The target was a DUF2384 domain-containing protein from Cytophagales, possibly a single domain of a longer chain. Its site comprised a short loop, the helices on either side, and a largely hydrophobic patch near the C-terminus.

Target sequence: MEITVRVEDSEGPFLMELLRKFSFVQDVKQNQSSIASQIDVLWQQKASKLFETRKDFDSWLKNPNQAIDKRIPVDLLSEDGGFEVVTKLMGRLEHGIMA

Starting antibody Fv: VH: QVQLVQSGAEVKKPGSSVKVSCKASGYFFTIFRMHWVRQAPGQGLEWIGYINPGSGDIEYNQKFKDKATITADESTNTAYMELSSLRSEDTAVYYCARGLGQRPYWGQGTLVTVSS VL: DIQMTQSPSTLSASVGDRVTITCSASSSVSYLHWYQQKPGKAPKLLIYTTSNLQSGVPARFSGSGSGTEFTLTISSLQPDDFATYYCHQLDDDTSTFGQGTKVEVK

This is the structural model for those sequences.
Amino acid sequence: MEITVRVEDSEGPFLMELLRKFSFVQDVKQNQSSIASQIDVLWQQKASKLFETRKDFDSWLKNPNQAIDKRIPVDLLSEDGGFEVVTKLMGRLEHGIMA
Amino acid sequence: QVQLVQSGAEVKKPGSSVKVSCKASGYFFTIFRMHWVRQAPGQGLEWIGYINPGSGDIEYNQKFKDKATITADESTNTAYMELSSLRSEDTAVYYCARGLGQRPYWGQGTLVTVSS
Amino acid sequence: DIQMTQSPSTLSASVGDRVTITCSASSSVSYLHWYQQKPGKAPKLLIYTTSNLQSGVPARFSGSGSGTEFTLTISSLQPDDFATYYCHQLDDDTSTFGQGTKVEVK
Repeated sequence: MEITVRVEDSEGPFLMELLRKFSFVQDVKQNQSSIASQIDVLWQQKASKLFETRKDFDSWLKNPNQAIDKRIPVDLLSEDGGFEVVTKLMGRLEHGIMA
Repeated sequence: QVQLVQSGAEVKKPGSSVKVSCKASGYFFTIFRMHWVRQAPGQGLEWIGYINPGSGDIEYNQKFKDKATITADESTNTAYMELSSLRSEDTAVYYCARGLGQRPYWGQGTLVTVSS
Repeated sequence: DIQMTQSPSTLSASVGDRVTITCSASSSVSYLHWYQQKPGKAPKLLIYTTSNLQSGVPARFSGSGSGTEFTLTISSLQPDDFATYYCHQLDDDTSTFGQGTKVEVK
């Protein structure tokens, strides 16, 4: 059985070390492909209806955004709760609210 | 509601230049591409190019690469297209359009007439 | 740049006719749209991304196709449908309109 958990980046190394101490835990891996999967999900769910092309969405993800204190949306995807924040930003765009 | 308001009609002599403006309101100017499209009298639509004001990306139809210069001013939510070395065959209505896919919005058009 | 060729260039039809307009691209197209334009008006989007009907567009309009070949169909032509129709391709970098198909009263 595989279990996937989302943790804050600063706590990741500690949790992985803790999990490795249990005799019933077979393998502990960090999932790097999950950011790419999250981007694809965002595109399929909302972004393809907001942005004219995938290139425009990718550019938006990489640019500083005022609604998140000039942070970059794609960087948030690696942080705890970041997917939800980016999803909310796109919801604001869909309804014409600042994002 | 989305509005694109273009500058007024222009009459120009061959060899001169013209700068058409397109002032946008009612949406987030930096998210959508602003396209320029022309239509000569009795002719079809020709895509000139676009700017993405947020990313700064600009692309041109190869036919217009040495003719048109597209810019945007985020502080005034205004896109511009400058046409250089005007010839009589550049006589057309020039449109700005926010997006050309789902839910496009078009400006009213700007007639540029090039005659001696 | 991708070349877009519409067929026919002009079509004479009567109210009630089924009208079919085709669009052929020089290479595969990422996004294919259909526009309607009447004299003195800006173009109006009918169909986006091959087959999706834009809000407010009558159901008699439909689109189909893939790759390089696309079709706009009007199942039963109405008086409001006499206009010029353009196919339009859009990709990450560029955009191209077809030369247009004028649908006129017979």

All structures and changes in binding were predicted by computation, and none was confirmed by measurement. H: and L: mark the binder's heavy and light chains, numbered sequentially rather than by an antibody scheme; target residues carry no prefix.

In the starting model, my initial template, H:His35 and the backbone of H:Leu100 hydrogen-bonded to Glu52. H:Arg33 engaged Thr53 and Asp56, and H:Asn52 also bonded to Asp56. L:Tyr31 and L:Leu90 lay against the loop, L:Asp92 and L:Asp93 met Lys55, and H:Phe28 and H:Ile31 covered the patch around Leu93.

Our calculations indicated that H:R33S, in CDR-H1, strongly disfavored complex formation. The arginine had rested against Thr53 and Asp56, hydrogen-bonding to the former and forming a salt bridge with the latter. Serine has neither that reach nor that charge, which probably explained the loss, although the candidate could not be placed reliably on the target. The template stood.

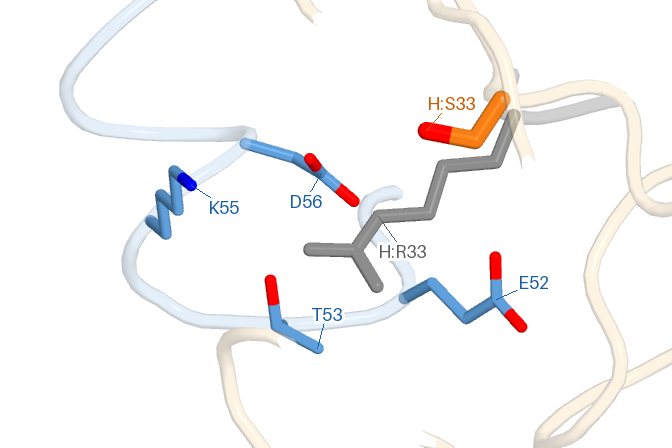
H:R33S overlaid on the earlier pose near Thr53 and Asp56, with the old side chain gray, the new one orange and target residues blue. Dashes in these pictures mark polar contacts in a single prediction; some don't hold up in repeat predictions, and the text doesn't count them.

One would expect the L:L90R candidate to bind about as tightly as the template. In CDR-L3, leucine's packing against Glu52 and Thr53 gave way to a hydrogen bond from arginine to the Glu52 backbone. Meanwhile H:Leu100 lost its bond to Glu52 and L:Tyr31 left Thr53, so gain and losses may have cancelled. Leucine stayed.

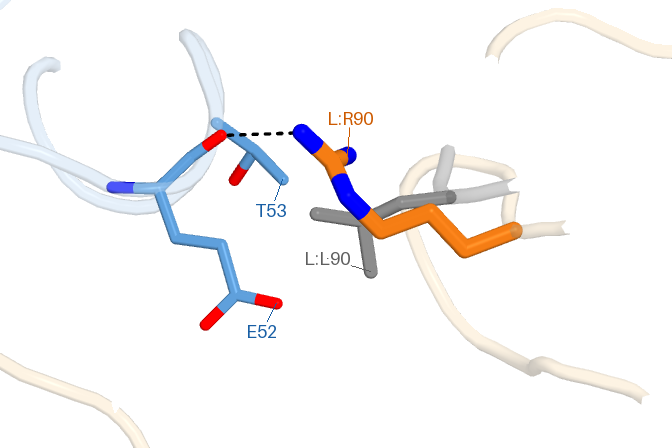
L:L90R beside Glu52 and Thr53.

With H:L100N, in CDR-H3, the prediction came down to this: about the same binding. The backbone hydrogen bond to Glu52 was replaced by a bond to the Leu50 backbone, apparently an even exchange. The substitution was not retained.

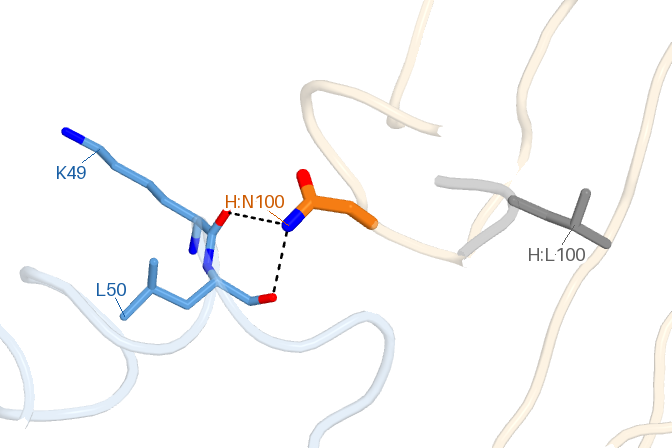
H:L100N near Lys49 and Leu50, with the old binder overlaid on the new pose.

The calculations indicated that H:Q102L favored complex formation. Glutamine at this CDR-H3 position had only grazed Lys49, whereas leucine settled against Lys49, Leu50 and Phe51; H:Arg103 also gained contact with Met98. A nonpolar side chain plausibly suited a surface offering two hydrophobic residues and the aliphatic stem of a lysine. This candidate became the template.

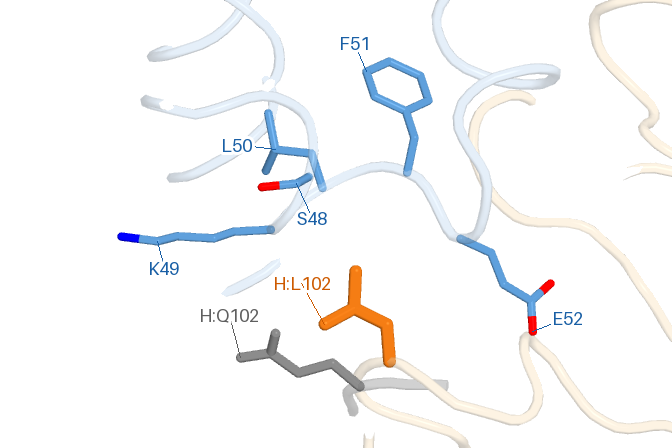
H:Q102L alongside Lys49, Leu50 and Phe51.

One would expect H:F28N to leave binding much as it was. The CDR-H1 phenylalanine had lain across Leu93 and Gly96, while asparagine merely brushed Leu93. That the packing could go at so little cost suggested it contributed little. The template kept phenylalanine.

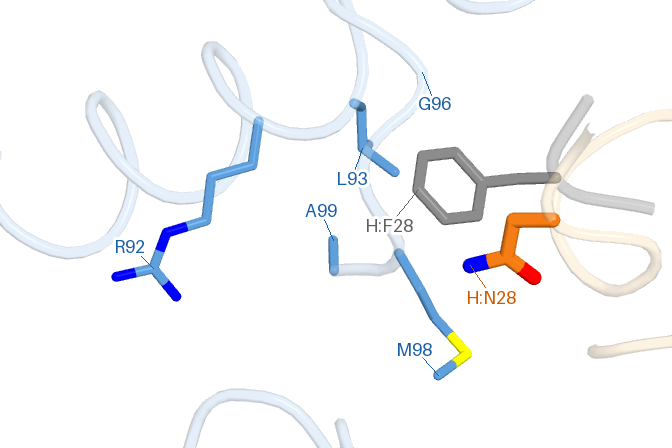
H:F28N near Leu93, Gly96 and Met98.

For H:R33H + H:S55Y + H:R103Y, the upshot was far worse predicted binding. In the template, H:Arg33 had held Thr53 and Asp56, H:Ser55 in CDR-H2 had skimmed Ser59 and Asn63, and H:Arg103 had leaned on Met98. No dependable model of the new complex emerged. Histidine, shorter than arginine and mostly neutral, was a natural suspect after H:R33S, but its effect was not isolated. None of the three was kept.

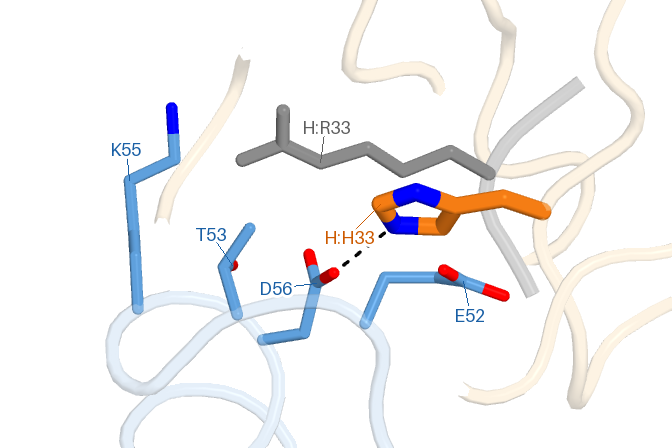
H:R33H near Glu52, Thr53, Lys55 and Asp56.

By our calculations, H:I31M + H:S55Q + L:D92T strongly disfavored complex formation. H:Ile31 had nestled against Phe51, Leu93 and Ile97, H:Ser55 had sat at the fringe by Ser59 and Asn63, and L:Asp92 had touched Lys55. An altered hydrophobic fit, crowding at the fringe or the loss of an acid near lysine could each have mattered, but the candidate's position was too uncertain to tell. The template was unchanged.

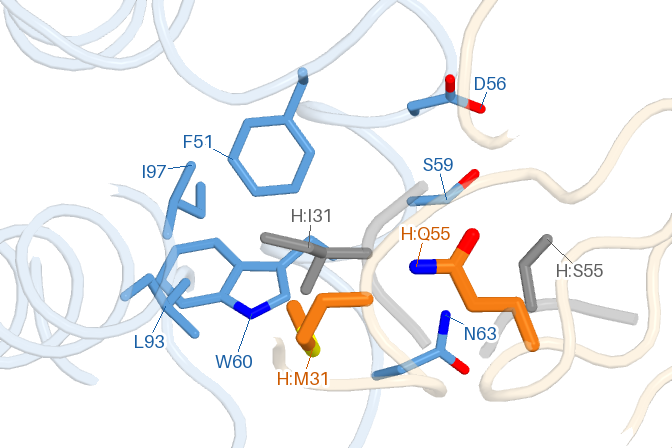
H:I31M and H:S55Q with Phe51, Ser59, Asn63, Leu93 and Ile97.

One would expect the H:G99S candidate to bind more tightly than the template. Glycine in CDR-H3 had scarcely reached Glu52, and serine now packed against it. Elsewhere H:Tyr50 gained a hydrogen bond to Lys55, and H:Arg103 traded Met98 for a bond to the Lys49 backbone. A small polar side chain seemed to fill space beside the glutamate, perhaps settling its neighbors too. Serine was carried forward with H:Leu102.

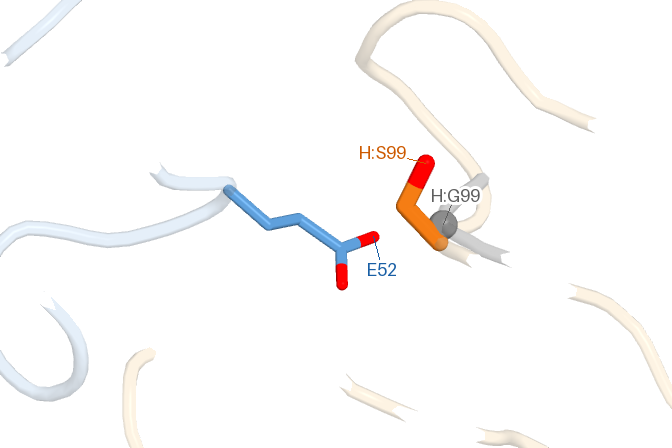
H:G99S beside Glu52.

Here was the story with H:G101D: it was predicted to bind far worse. The glycine backbone had hydrogen-bonded to Glu52; aspartate instead pressed its own negative charge close to that glutamate, making repulsion the likely cause. H:Ile31 gained Phe51, but H:Tyr50 lost Lys55, H:Leu102 lost Glu52 and L:Tyr31 lost Thr53. Glycine stayed.

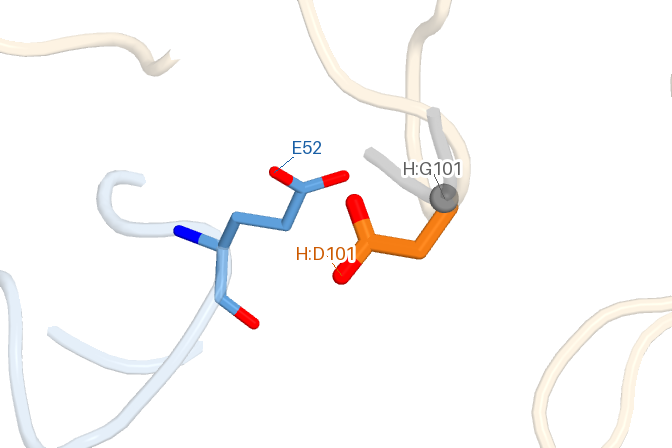
H:G101D beside Glu52.

Our calculations indicated that H:S99D heavily disfavored complex formation. Aspartate touched Glu52 as serine had, but brought like charges together. The hydrogen bonds from H:Tyr50 to Lys55 and H:Asp57 to Ser59 disappeared, while H:Ile31 shifted from Ile97 to Phe51 and H:Phe32 picked up Leu50. Contact with Glu52 apparently could not offset an acidic side chain, and the template kept serine.

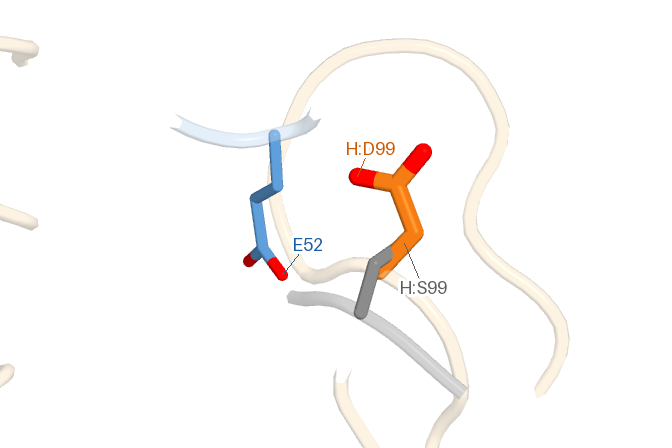
H:S99D next to Glu52.

The H:F28V candidate would be expected to bind about as tightly as the template. Valine gave up the ring's packing on Leu93 and Gly96 for glancing contact with Gly96 and Ile97, and H:Ile31 gained Phe51. Like asparagine earlier, it suggested that an aromatic ring was dispensable here. It was not adopted.

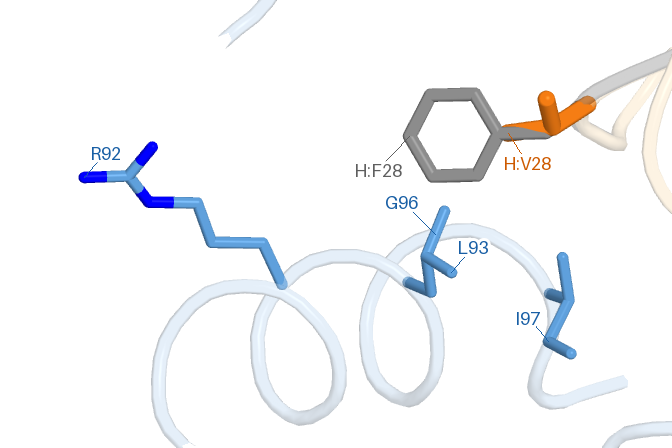
H:F28V near Leu93, Gly96 and Ile97.

For H:F28S + H:S99G + H:L102G, the prediction was simply weaker binding. H:Ser28 touched Met98 in place of Leu93 and Gly96, H:Gly99 hardly met Glu52, and H:Gly102 kept none of leucine's hold on Lys49 through Glu52. H:Ile31 gained Trp60, but it and H:Phe32 lost Ile97, and H:Arg33 no longer packed against Thr53. Given the earlier single substitutions, stripping the CDR-H3 side chains seemed the likelier cause. The template stood.

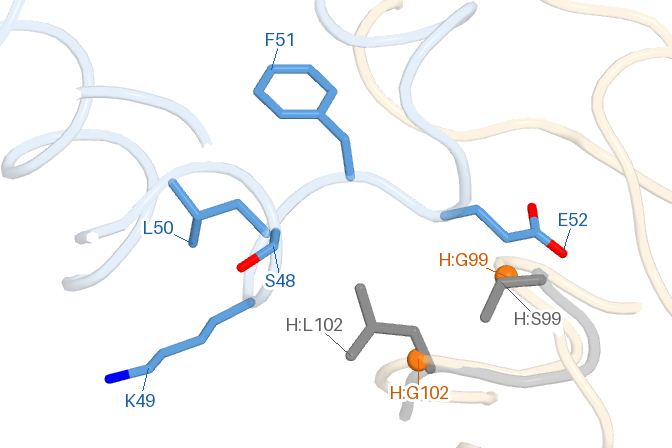
H:L102G and H:S99G along the stretch from Ser48 to Glu52.

The calculations indicated that H:S99N + H:R103N + L:Y31R favored complex formation. H:Asn99 preserved the contact with Glu52, and L:Arg31, in CDR-L1, that with Thr53. H:Asn103 made no lasting contact, giving up arginine's bond to the Lys49 backbone and its packing on Ile97. Packing of H:His35 on Glu52 and L:Leu90 on Thr53 also lapsed, so the contacts did not explain the gain. A positive charge near the acidic loop may have helped, but no substitution could be credited alone. All three entered the template.

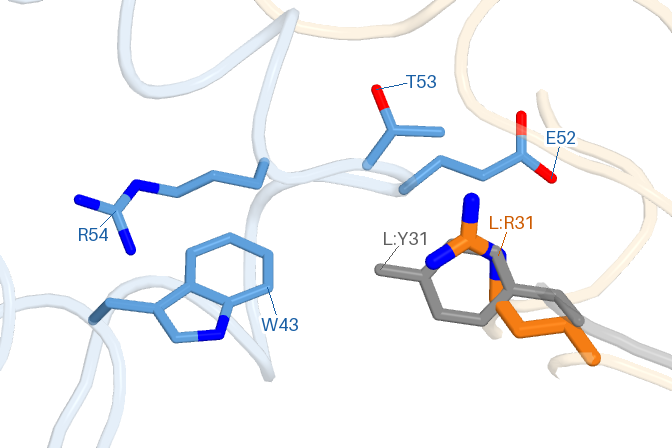
L:Y31R with Trp43, Glu52, Thr53 and Arg54.

One would expect H:F32L to bind much as the template did. Leucine at this CDR-H1 position lay against Ile97 just as phenylalanine had, and H:Phe28 gained a main-chain hydrogen bond with the Gly96 backbone. Either hydrophobic side chain seemed adequate, and phenylalanine remained.

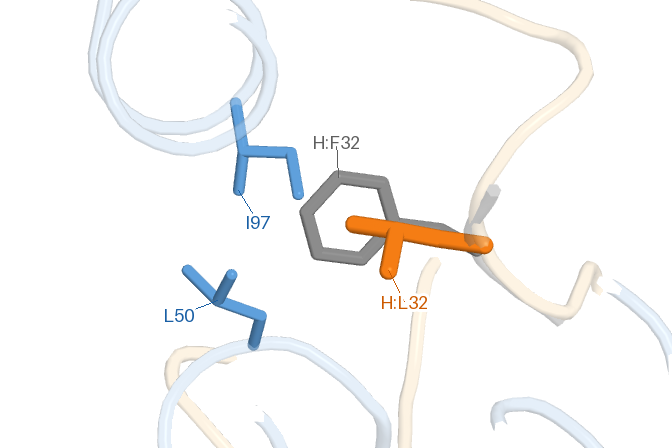
H:F32L near Leu50 and Ile97.

With H:N99S + L:T50V + L:L90S, it came to this: binding was predicted to be worse. H:Ser99 only brushed Glu52 where asparagine had packed, and L:Ser90 lost leucine's contact with the same residue. In CDR-L2, neither L:Thr50 nor valine steadily engaged the target. H:Tyr50 and H:Glu59 let go of Lys55, while H:Asp57 left Ser59 to pair with that lysine, coming close to the like charge of Asp56. Looser packing around Glu52 and this rearrangement may both have contributed. The candidate was set aside.

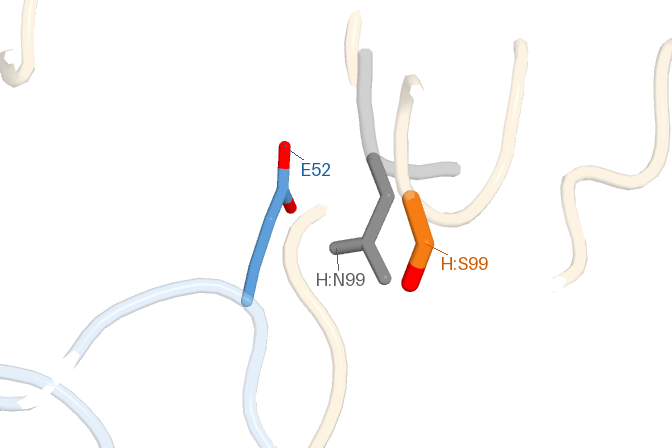
H:N99S beside Glu52.

The best design overall therefore carried H:G99N + H:Q102L + H:R103N + L:Y31R relative to the start. It was predicted to bind far better than the starting Fv, with moderate confidence in its modelled interface.

Final Fv: VH: QVQLVQSGAEVKKPGSSVKVSCKASGYFFTIFRMHWVRQAPGQGLEWIGYINPGSGDIEYNQKFKDKATITADESTNTAYMELSSLRSEDTAVYYCARNLGLNPYWGQGTLVTVSS VL: DIQMTQSPSTLSASVGDRVTITCSASSSVSRLHWYQQKPGKAPKLLIYTTSNLQSGVPARFSGSGSGTEFTLTISSLQPDDFATYYCHQLDDDTSTFGQGTKVEVK

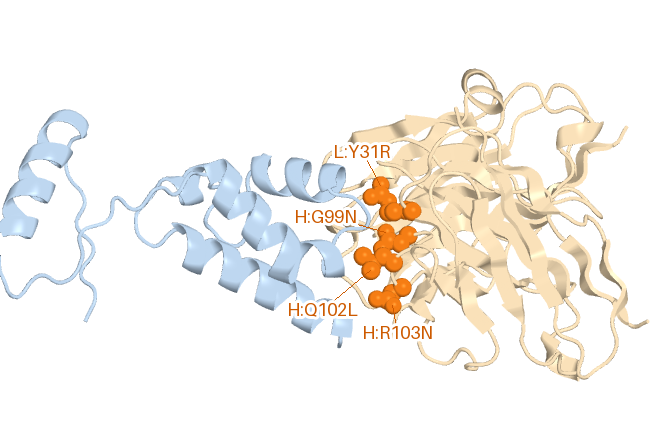
The whole final complex, with the target pale blue, the binder pale orange and side chains that differ from the start as orange spheres.

Taken together, the predictions favored a binder that enclosed Glu52 without bringing negative charge to it. That meant hydrogen bonds from H:His35 and the backbones of H:Leu100 and H:Gly101, packing from L:Leu90, and a small neutral polar residue such as H:Ser99 or H:Asn99. They favored hydrophobic H:Leu102 against Lys49, Leu50 and Phe51, and the long, positive H:Arg33 at Thr53 and Asp56. L:Arg31 and H:Asn103 were supported only in combination with H:Asn99. Lys55 was met by H:Tyr50 and the acids H:Glu59, L:Asp92 and L:Asp93, though none was tested alone, while H:Phe28 and H:Phe32 tolerated the single substitutions tried. The things to avoid, on these predictions, were aspartate in place of H:Asn99 or H:Gly101, a short uncharged replacement for H:Arg33, and probably any broad trimming of the side chains that lined the target from Lys49 to Glu52.